Side-chain variants of a nanobody modelled against a DNA-binding protein

The site on this DNA-binding protein posed a problem of mixed chemistry. It consisted largely of helical surface, where small alanine and glycine residues lay among glutamates, with an aspartate and an arginine near the edge. A binder had to cover shallow nonpolar ground while accommodating the charged groups around it. All structures and binding outcomes described here were computed by a model, and none was measured experimentally.

Target sequence: MAETPDVRPVGDLPNEIGKTAARELSVHGITSLEQVARHSRKELLAIHGVGPKAVTILGEALAAQGLDYTGP

Starting nanobody (VHH) sequence: QVQLQESGGGLVQPGGSLTLSCAASGYTSSILATGWFRQAPGKENEGVAAIGKSISSGTYADSVKGRFTISRDNAKDTVYLRMNSLKPEDTAIYYCASTVPRNGGRGKWDYWGQGTQVTVSS

Predicted structure:
């Protein structure tokens, strides 16, 4: 049974990446840290609205879950 | 190059509270995340909580959600674990650990403290 999604990530993407980055990631099918971990830093930086600050914060969130990006 | 020191462990009655501290020194600017882990006698090491350097909310094991809170004071390079509503099953040695950047691959917890004992005794 799936819960109805809140507009905020439920323990997945940190709010500190900002609403723009979260929206653009969602448009690209990236709504969880597991999905973030399937990409390199470069791939995320190429997304309009996803900047170096967001990629750095996502890296911190990945590390807290024992995960990492696929590469630079 | 990063040293971690836990403190704040002790003996507490069920239902009680403790706050653990994890003080970091050395090249602390390289830390991406800090986590708390625990190991009870005869059990595997389990993750309890973790928090990223720039993130205000932590992530938690299901067994501690709503009872434990992880927080960070970047000015002091210290991470805290506030433990409320403690139960006998929370008895363990608690370790803090930190991870630093790697080029690809799976994340690993690179640096570990020596541990602090928490005993919840009825």
């Amino acid at each position: 049974m799936a819960e109805t999604p809140d507009v905020r990530p439920v323990g997945d993407l940190p709010n500190e990446i900002g609403k723009t980055a979260a929206r653009e990631l969602s448009v690209h099918g990236i709504t969880s840290l597991e999905q973030v971990a399937r990409h390199s830093r470069k791939e995320l930086l190429a997304i309009h609205g996803v900047g170096p600050k967001a990629v750095t914060i996502l890296g911190e969130a990945l590390a807290a879950q024992g995960l990492d990006y696929t590469g630079p | 190059q990063v040293q971690l020191q836990e403190s704040g462990g002790g003996l507490v009655q069920p239902g009680g509270s403790l706050t653990l501290s994890c003080a970091a020194s050395g090249y602390t600017s390289s830390i991406l995340a800090t986590g708390w882990f625990r190991q009870a006698p005869g059990k595997e090491n389990e993750g309890v909580a973790a928090i990223g350097k720039s993130i205000s909310s932590g992530t938690y094991a299901d067994s501690v959600k709503g009872r434990f809170t992880i927080s960070r004071d970047n000015a002091k390079d210290t991470v805290y674990l506030r433990m409320n509503s403690l139960k006998p099953e929370d008895t363990a040695i608690y370790y803090c650990a930190s991870t630093v950047p790697r080029n690809g691959g799976r994340g690993k917890w690179d640096y570990w403290g020596q541990g602090t004992q928490v005993t919840v005794s009825s």

Residues were numbered sequentially along each chain, not by an antibody scheme. In the starting model, the binder's CDR2 loop hydrogen bonded to target Glu60 through Lys53 and Ser54, and to target Glu16 through Ser56, with Ile55 making nonpolar contacts between them. Binder Leu32, Ala33, Ala50, Thr99 and Trp109 covered the target's Ala63 and Ala64. Each variant was built on, and compared with, the incumbent, meaning the best design up to that point. All mutations were in the binder.

The first variant, p.Ile55Val with p.Ser56Arg in CDR2, ranked worse than the starting design and gave no reliable pose. Ile55 had rested against target Pro14, Glu16, Ile57, Glu60 and Ala61, and valine was a carbon short of that reach. Arginine complemented target Glu16 in charge, but may have been too long to replace the close hydrogen bond made by serine.

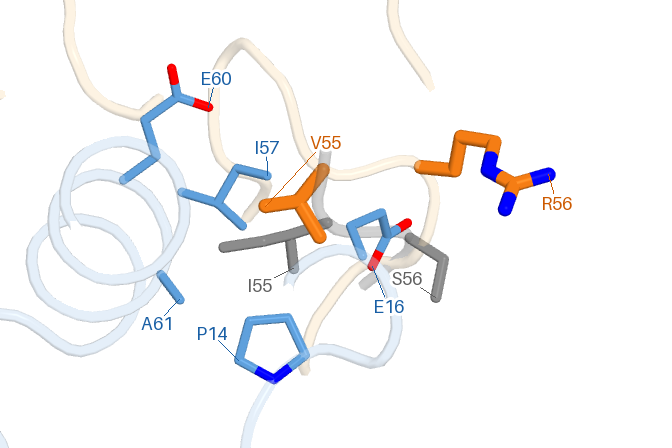
The p.Ile55Val and p.Ser56Arg sites near target Pro14, Glu16, Ile57, Glu60 and Ala61, with old side chains gray, new ones orange and target residues blue. These views use one predicted model apiece and draw its polar contacts as dashes; the text counts only contacts that most of the models share.

The CDR2 pair p.Gly52Thr and p.Thr59Pro scored below the incumbent, and the model could not place it with confidence. Binder Gly52 had only grazed target Glu60 and Ala64, and Thr59 had grazed Ala64 and Gln65. With so little contact to lose, the cost may have lain in loop shape, since both mutations restricted the backbone.

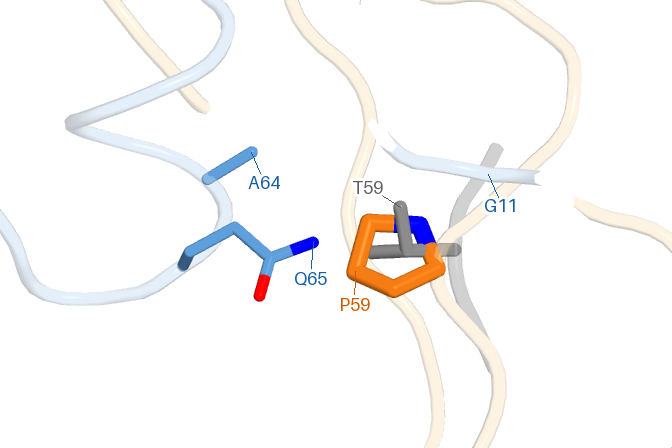
The p.Thr59Pro mutation beside target Ala64 and Gln65.

Combining p.Ile51Val with p.Gly52Asn was expected to reduce affinity, and again the pose was uncertain. Binder Ile51 had made only marginal contact with target Ala64. As another replacement of Gly52, this variant suggested that there was little room for a side chain beside the target helix, although the valine could also have contributed.

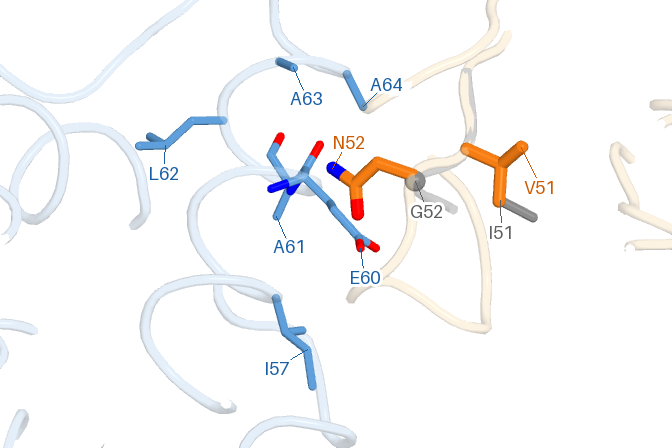
The p.Gly52Asn and p.Ile51Val mutations near target Glu60, Ala63 and Ala64.

With p.Ile55Trp in CDR2 and p.Arg102Tyr in CDR3, the binder ranked worse and had no dependable placement. Arg102 had only skimmed target Arg41 and Asp68, whereas Ile55 was well seated. An indole too bulky for the isoleucine's place was therefore the likelier explanation.

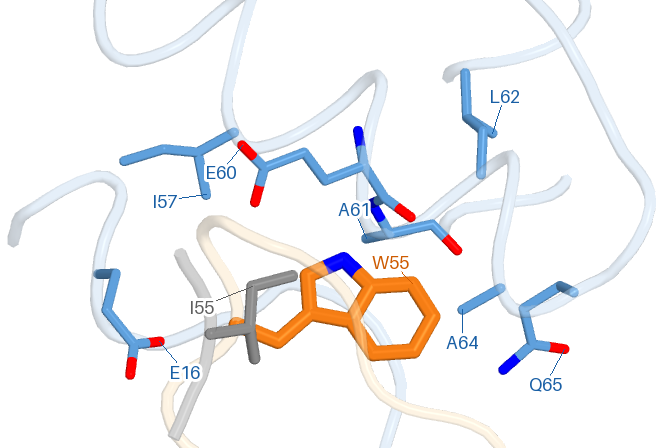
The p.Ile55Trp mutation among target Glu16, Ile57, Glu60 and Ala61.

The CDR3 mutations p.Thr99Val and p.Arg102Pro scored above the starting design and were carried forward. The pose shifted, but Val99 lay against target Ala63 as threonine had, now with a methyl group replacing the hydroxyl, a reasonable match for an alanine. Pro102 kept no steady contact. It may have stiffened the loop or helped by removing a positive charge near target Arg41, but the two mutations were not tested separately.

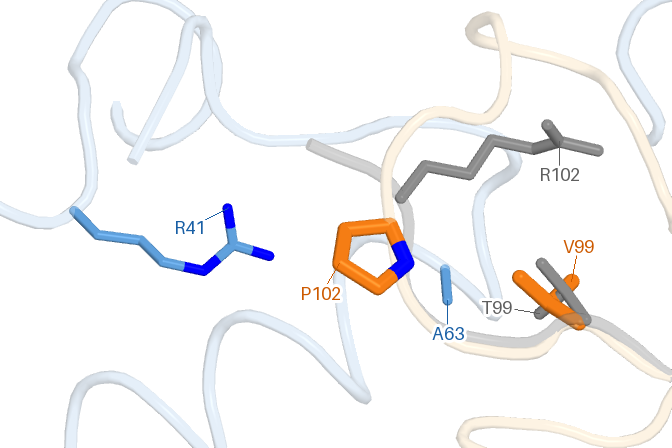
The p.Thr99Val and p.Arg102Pro mutations with target Arg41 and Ala63.

Adding p.Arg106Pro and p.Gly107Leu, also in CDR3, was expected to enhance affinity greatly, and this variant became the incumbent. Arg106 had hydrogen bonded to the backbone of target Ala37 and Asp68, whereas proline merely brushed Asp68. Gly107 had offered a backbone hydrogen bond to target Gly66. Leucine instead spread over target Gly59, Leu62, Ala63, Asp68 and Tyr69 and made a backbone hydrogen bond to Asp68.

The pose moved again. The backbone of binder Gly104 and Gly105 gained hydrogen bonds to target Arg41, binder Leu32 moved from target Ala63 to Glu60, and binder Ala33 left Ala63 and Ala64. Burial of the leucine plausibly outweighed these losses, though the proline may have shaped the loop to allow it.

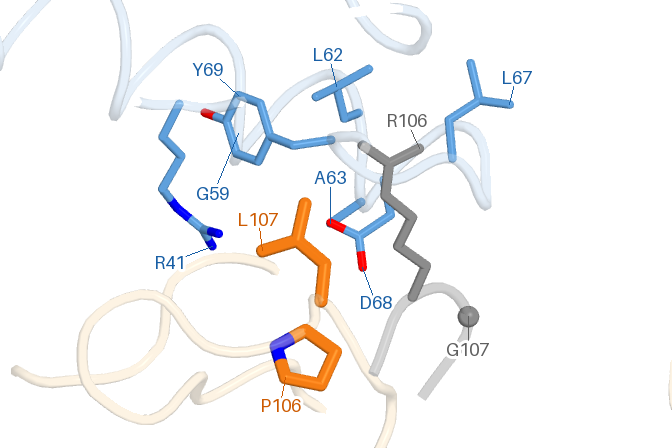
The p.Gly107Leu and p.Arg106Pro mutations with target Arg41, Gly59, Leu62, Ala63, Asp68 and Tyr69.

A variant bearing p.Leu32Tyr in CDR1 and p.Ser54Thr in CDR2 ranked far worse, with no trustworthy pose. Leu32 had lain against target Gly59 and Glu60, while Ser54 had bonded to Glu60 through both backbone and side chain. Threonine kept the hydroxyl, but its extra methyl or the tyrosine ring may have crowded this stretch of helix.

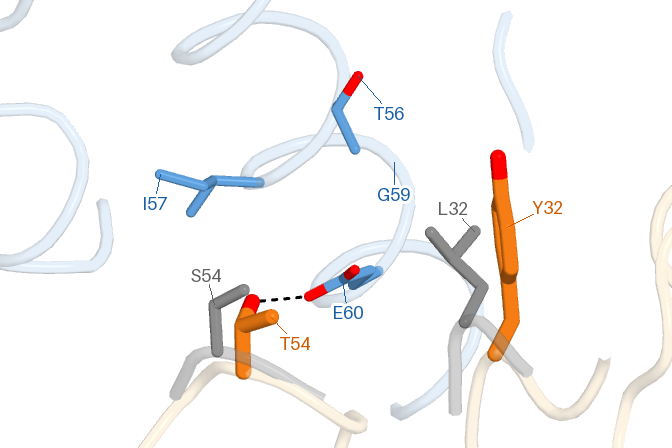
The p.Ser54Thr and p.Leu32Tyr mutations near target Thr56, Ile57, Gly59 and Glu60.

Pairing p.Leu32Phe with p.Val99Gly scored far below the incumbent and left the complex poorly defined. Glycine removed the side chain that had covered target Ala63. Phenylalanine, like tyrosine before it, put a rigid ring where leucine had fitted against target Gly59 and Glu60. Either change could have been responsible.

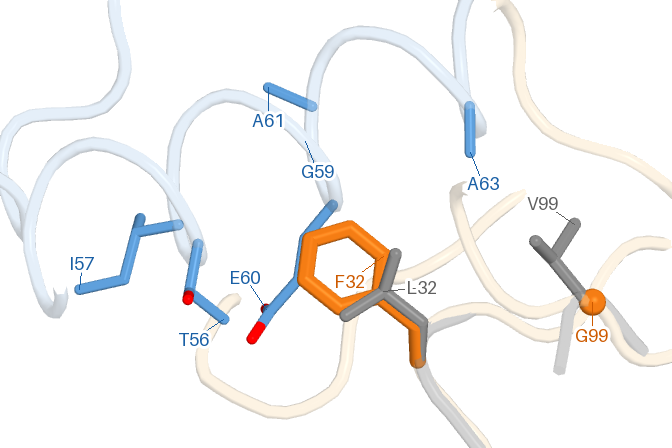
The p.Leu32Phe and p.Val99Gly mutations near target Gly59, Glu60 and Ala63.

Together, p.Leu32Tyr, p.Ser54Tyr, p.Ile55Asn and p.Val99Tyr were expected to reduce affinity sharply, and no convincing pose emerged. Large rings replaced compact side chains facing target Gly59, Glu60 and Ala63, while a polar amide replaced the isoleucine beside target Pro14 and Ile57. So many contacts were altered that no single cause could be assigned.

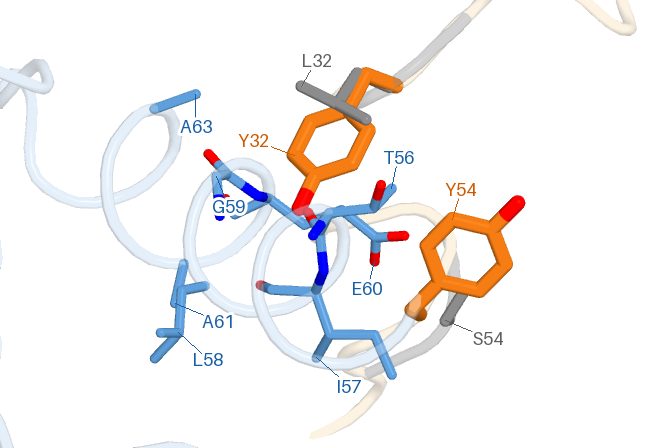
The p.Leu32Tyr and p.Ser54Tyr mutations along target Thr56, Ile57, Gly59, Glu60 and Ala63.

The combination of p.Ile55Lys and p.Leu107Ser ranked far worse and could not be positioned reliably. It made the binder's most extensively packed side chains polar. Serine was too short to span target Leu62, Ala63 and Tyr69. Lysine might have paired with target Glu16 or Glu60, but any such attraction evidently failed to rescue the variant.

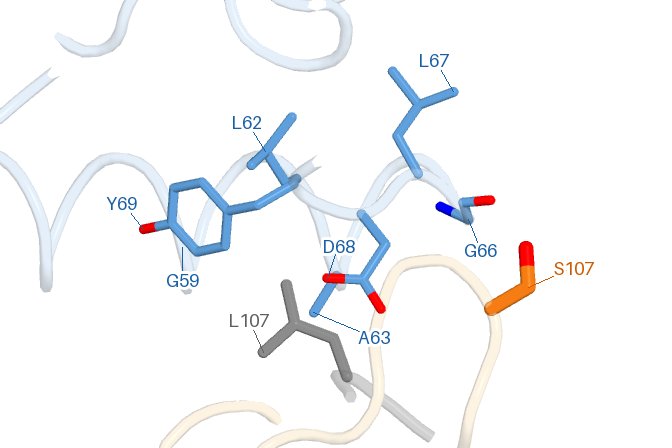
The p.Leu107Ser mutation near target Gly59, Leu62, Ala63, Asp68 and Tyr69.

The set p.Lys53Arg, p.Ser57Thr, p.Asn103Pro and p.Trp109Phe ranked better, and all four mutations passed into the new incumbent. Binder Arg53 kept the backbone hydrogen bond to target Glu60, and binder positions 57 and 103 had no steady target contact before or after. The visible difference was in CDR3, where Trp109 had by then only grazed target Ala63 and the smaller Phe109 settled against it. That fit may have contributed, as may a stiffer loop from Pro103, but neither was isolated.

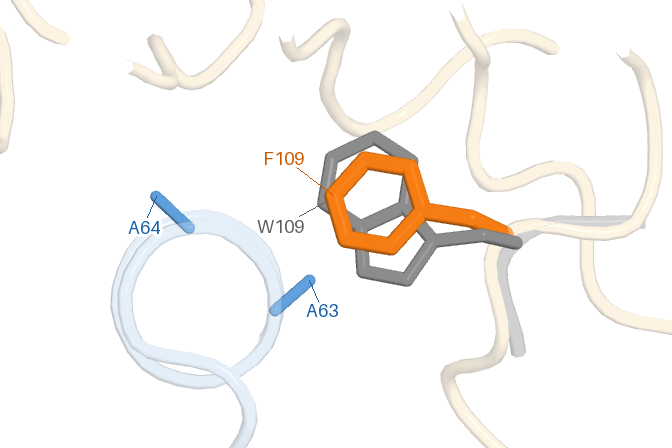
The p.Trp109Phe mutation beside target Ala63 and Ala64.

A large reduction in affinity was expected from p.Ile51Phe, p.Ile55Lys, p.Gly104Met and p.Phe109Tyr, which together gave no credible pose. Lysine again put a charge at the largely nonpolar Ile55 site, and tyrosine added a hydroxyl to the ring beside target Ala63. Methionine may have disturbed the backbone that bonded to target Arg41, while phenylalanine enlarged a position that had scarcely reached target Ala64.

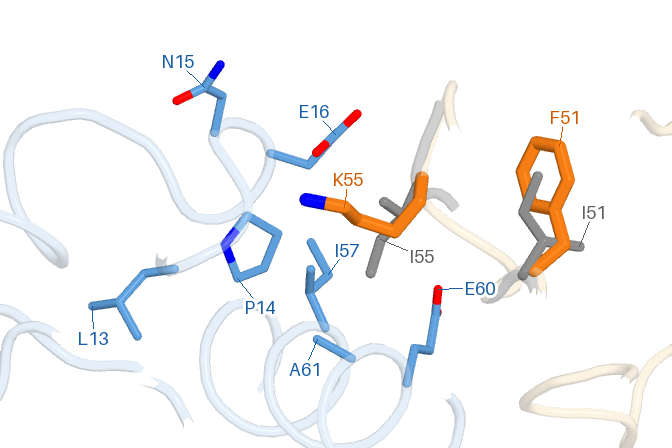
The p.Ile55Lys and p.Ile51Phe mutations near target Pro14, Glu16, Ile57, Glu60 and Ala61.

With p.Ile55Pro and p.Phe109Tyr, the binder scored far below the incumbent and its placement was uncertain. Proline shortened the side chain facing target Pro14 and Ile57 and constrained the backbone between the hydrogen-bonding serines. Tyr109 had now appeared twice, but always with a change at position 55, so its own effect at target Ala63 remained unknown.

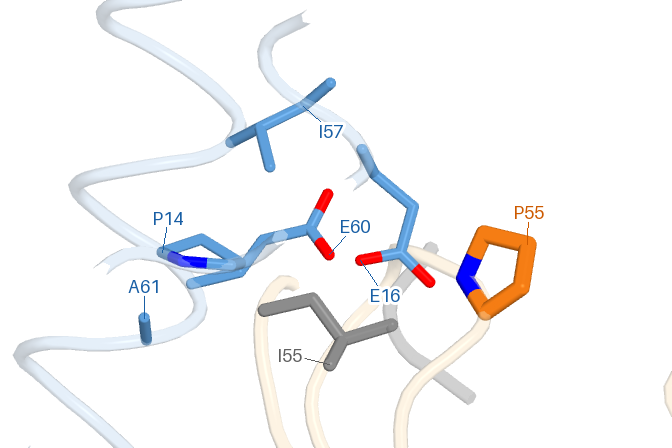
The p.Ile55Pro mutation among target Pro14, Glu16, Ile57, Glu60 and Ala61.

The aromatic mutations p.Arg53Tyr, p.Thr59Tyr, p.Gly104Phe and p.Gly105Tyr ranked far worse, although a pose was retained. Tyr53 and Tyr105 preserved the backbone hydrogen bonds to target Glu60 and Arg41, respectively. Tyr59 extended the threonine's contact with target Gln65 to Leu33, Ala61 and Ala64. Phe104 lay against target Arg41 and Pro72 but lost the glycine's hydrogen bond, and binder Leu107 lost target Tyr69. The added surface thus did not pay, perhaps because CDR3 was distorted or because the charge of Arg53 near an acidic surface was gone.

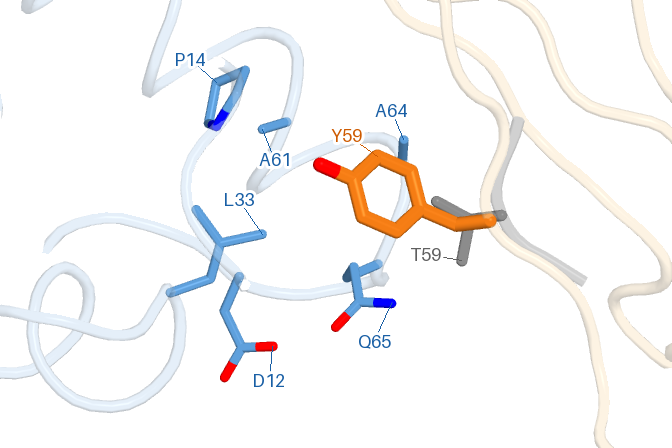
The p.Thr59Tyr mutation with target Leu33, Ala61, Ala64 and Gln65.

In CDR2, p.Ser54Phe with p.Thr59Asn scored below the incumbent. Phe54 lay against the target's Lys53, Thr56 and Ile57 and kept the backbone hydrogen bond to Glu60, but had no hydroxyl for the side-chain bond. Asn59 touched target Ala64 instead of Gln65. Binder Ile55 gained a backbone bond to Glu60, while Ser56 lost its bonds to target Glu16. The new packing apparently did not compensate for the lost serine interactions.

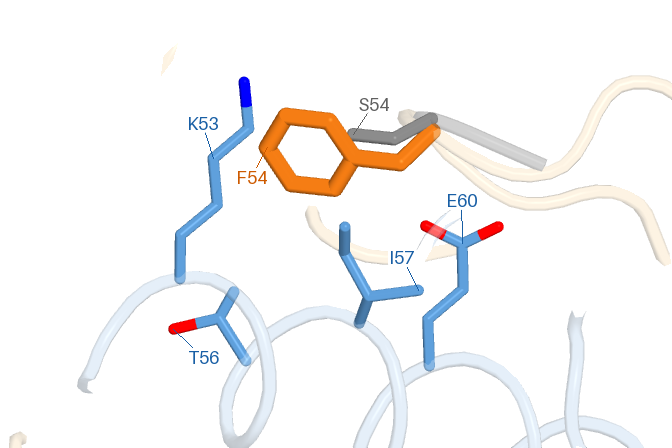
The p.Ser54Phe mutation with target Lys53, Thr56, Ile57 and Glu60.

Introducing p.Gly52Asp, p.Ser54Gly, p.Ile55Leu and p.Ser56Ala was expected to reduce affinity substantially, and the model found no secure pose. Both hydroxyls that had bonded to target Glu60 and Glu16 were removed, the side chain between them was reshaped, and a carboxylate was placed near Glu60. Lost hydrogen bonds and charge repulsion were both plausible causes.

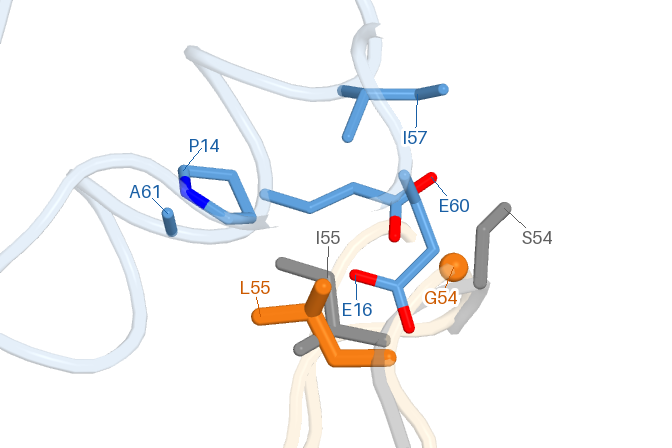
The p.Ile55Leu and p.Ser54Gly mutations near target Pro14, Glu16, Ile57 and Glu60.

The variant with p.Arg53Asp and p.Phe109Ser ranked far worse and lacked a well-defined pose. The hydrogen bond from binder position 53 had used the backbone and so did not require arginine, but aspartate reversed the charge near target Glu60. Serine also removed the ring that had covered target Ala63.

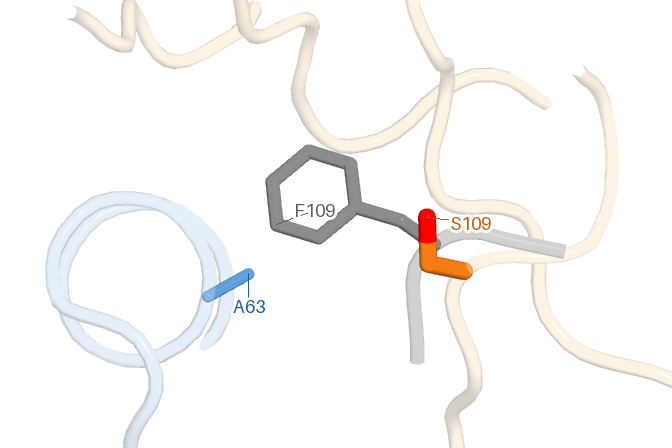
The p.Phe109Ser mutation beside target Ala63.

The mutations p.Ile55Leu, p.Gly104Asp, p.Pro106His and p.Leu107Arg scored far below the incumbent while keeping a pose. Leu55 retained target Pro14, Glu16 and Ala61 but no longer reached Ile57 or Glu60. Arg107 formed a salt bridge with target Asp68 and lay against Leu67, yet it abandoned Gly59, Leu62, Ala63 and Tyr69 and approached the like-charged Arg41. Asp104 and His106 made no steady contact, and binder Gly105 lost its bond to Arg41. Binder Leu32 left target Glu60 for Ala63, and binder Ala33 regained Ala63 and Ala64, recalling the starting arrangement. The salt bridge seemed a poor exchange for the lost packing and backbone bonds.

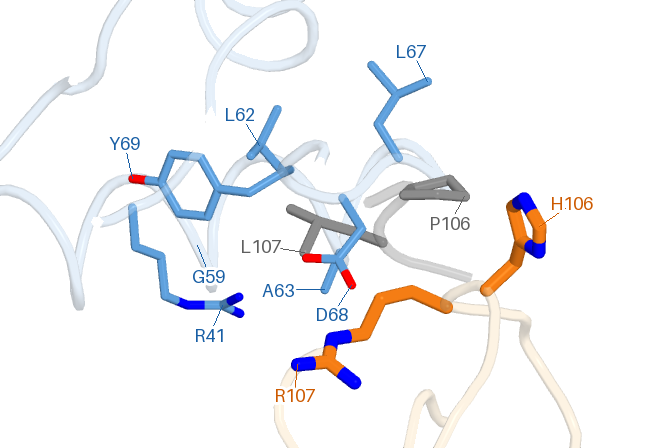
The p.Leu107Arg and p.Pro106His mutations with target Arg41, Leu62, Leu67, Asp68 and Tyr69.

The best design overall carried p.Lys53Arg, p.Ser57Thr, p.Thr99Val, p.Arg102Pro, p.Asn103Pro, p.Arg106Pro, p.Gly107Leu and p.Trp109Phe. It ranked far better than the starting nanobody, and its interface was predicted with confidence.

Final sequence: QVQLQESGGGLVQPGGSLTLSCAASGYTSSILATGWFRQAPGKENEGVAAIGRSISTGTYADSVKGRFTISRDNAKDTVYLRMNSLKPEDTAIYYCASVVPPPGGPLKFDYWGQGTQVTVSS

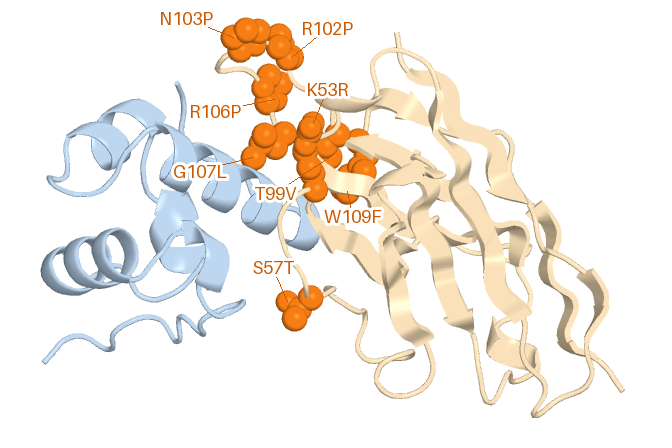
The final complex, with the target pale blue, the binder pale orange and side chains that differ from the start as orange spheres.

The predictions favored an interface carried by two aliphatic side chains on the binder: Ile55 against target Pro14, Ile57 and Ala61, and Leu107 against target Gly59, Leu62, Ala63 and Tyr69. Between them, the target's Ala63 and Ala64 suited the nonpolar binder residues Ala50, Val99 and Phe109, with Leu32 against target Glu60. The charged residues were best met by hydrogen bonds, from the small hydroxyl-bearing Ser54 and Ser56 to target Glu60 and Glu16, and from the backbone of Gly104 and Gly105 to target Arg41, within a proline-rich CDR3.

Because mutations always came in groups, the cautions for single positions remained inferences. The predictions favored keeping glycine at binder positions 52, 104 and 105, and avoiding rings at 32 and 54, acidic side chains near target Glu60, and polar or charged replacements at 55 and 107, even where a salt bridge was available.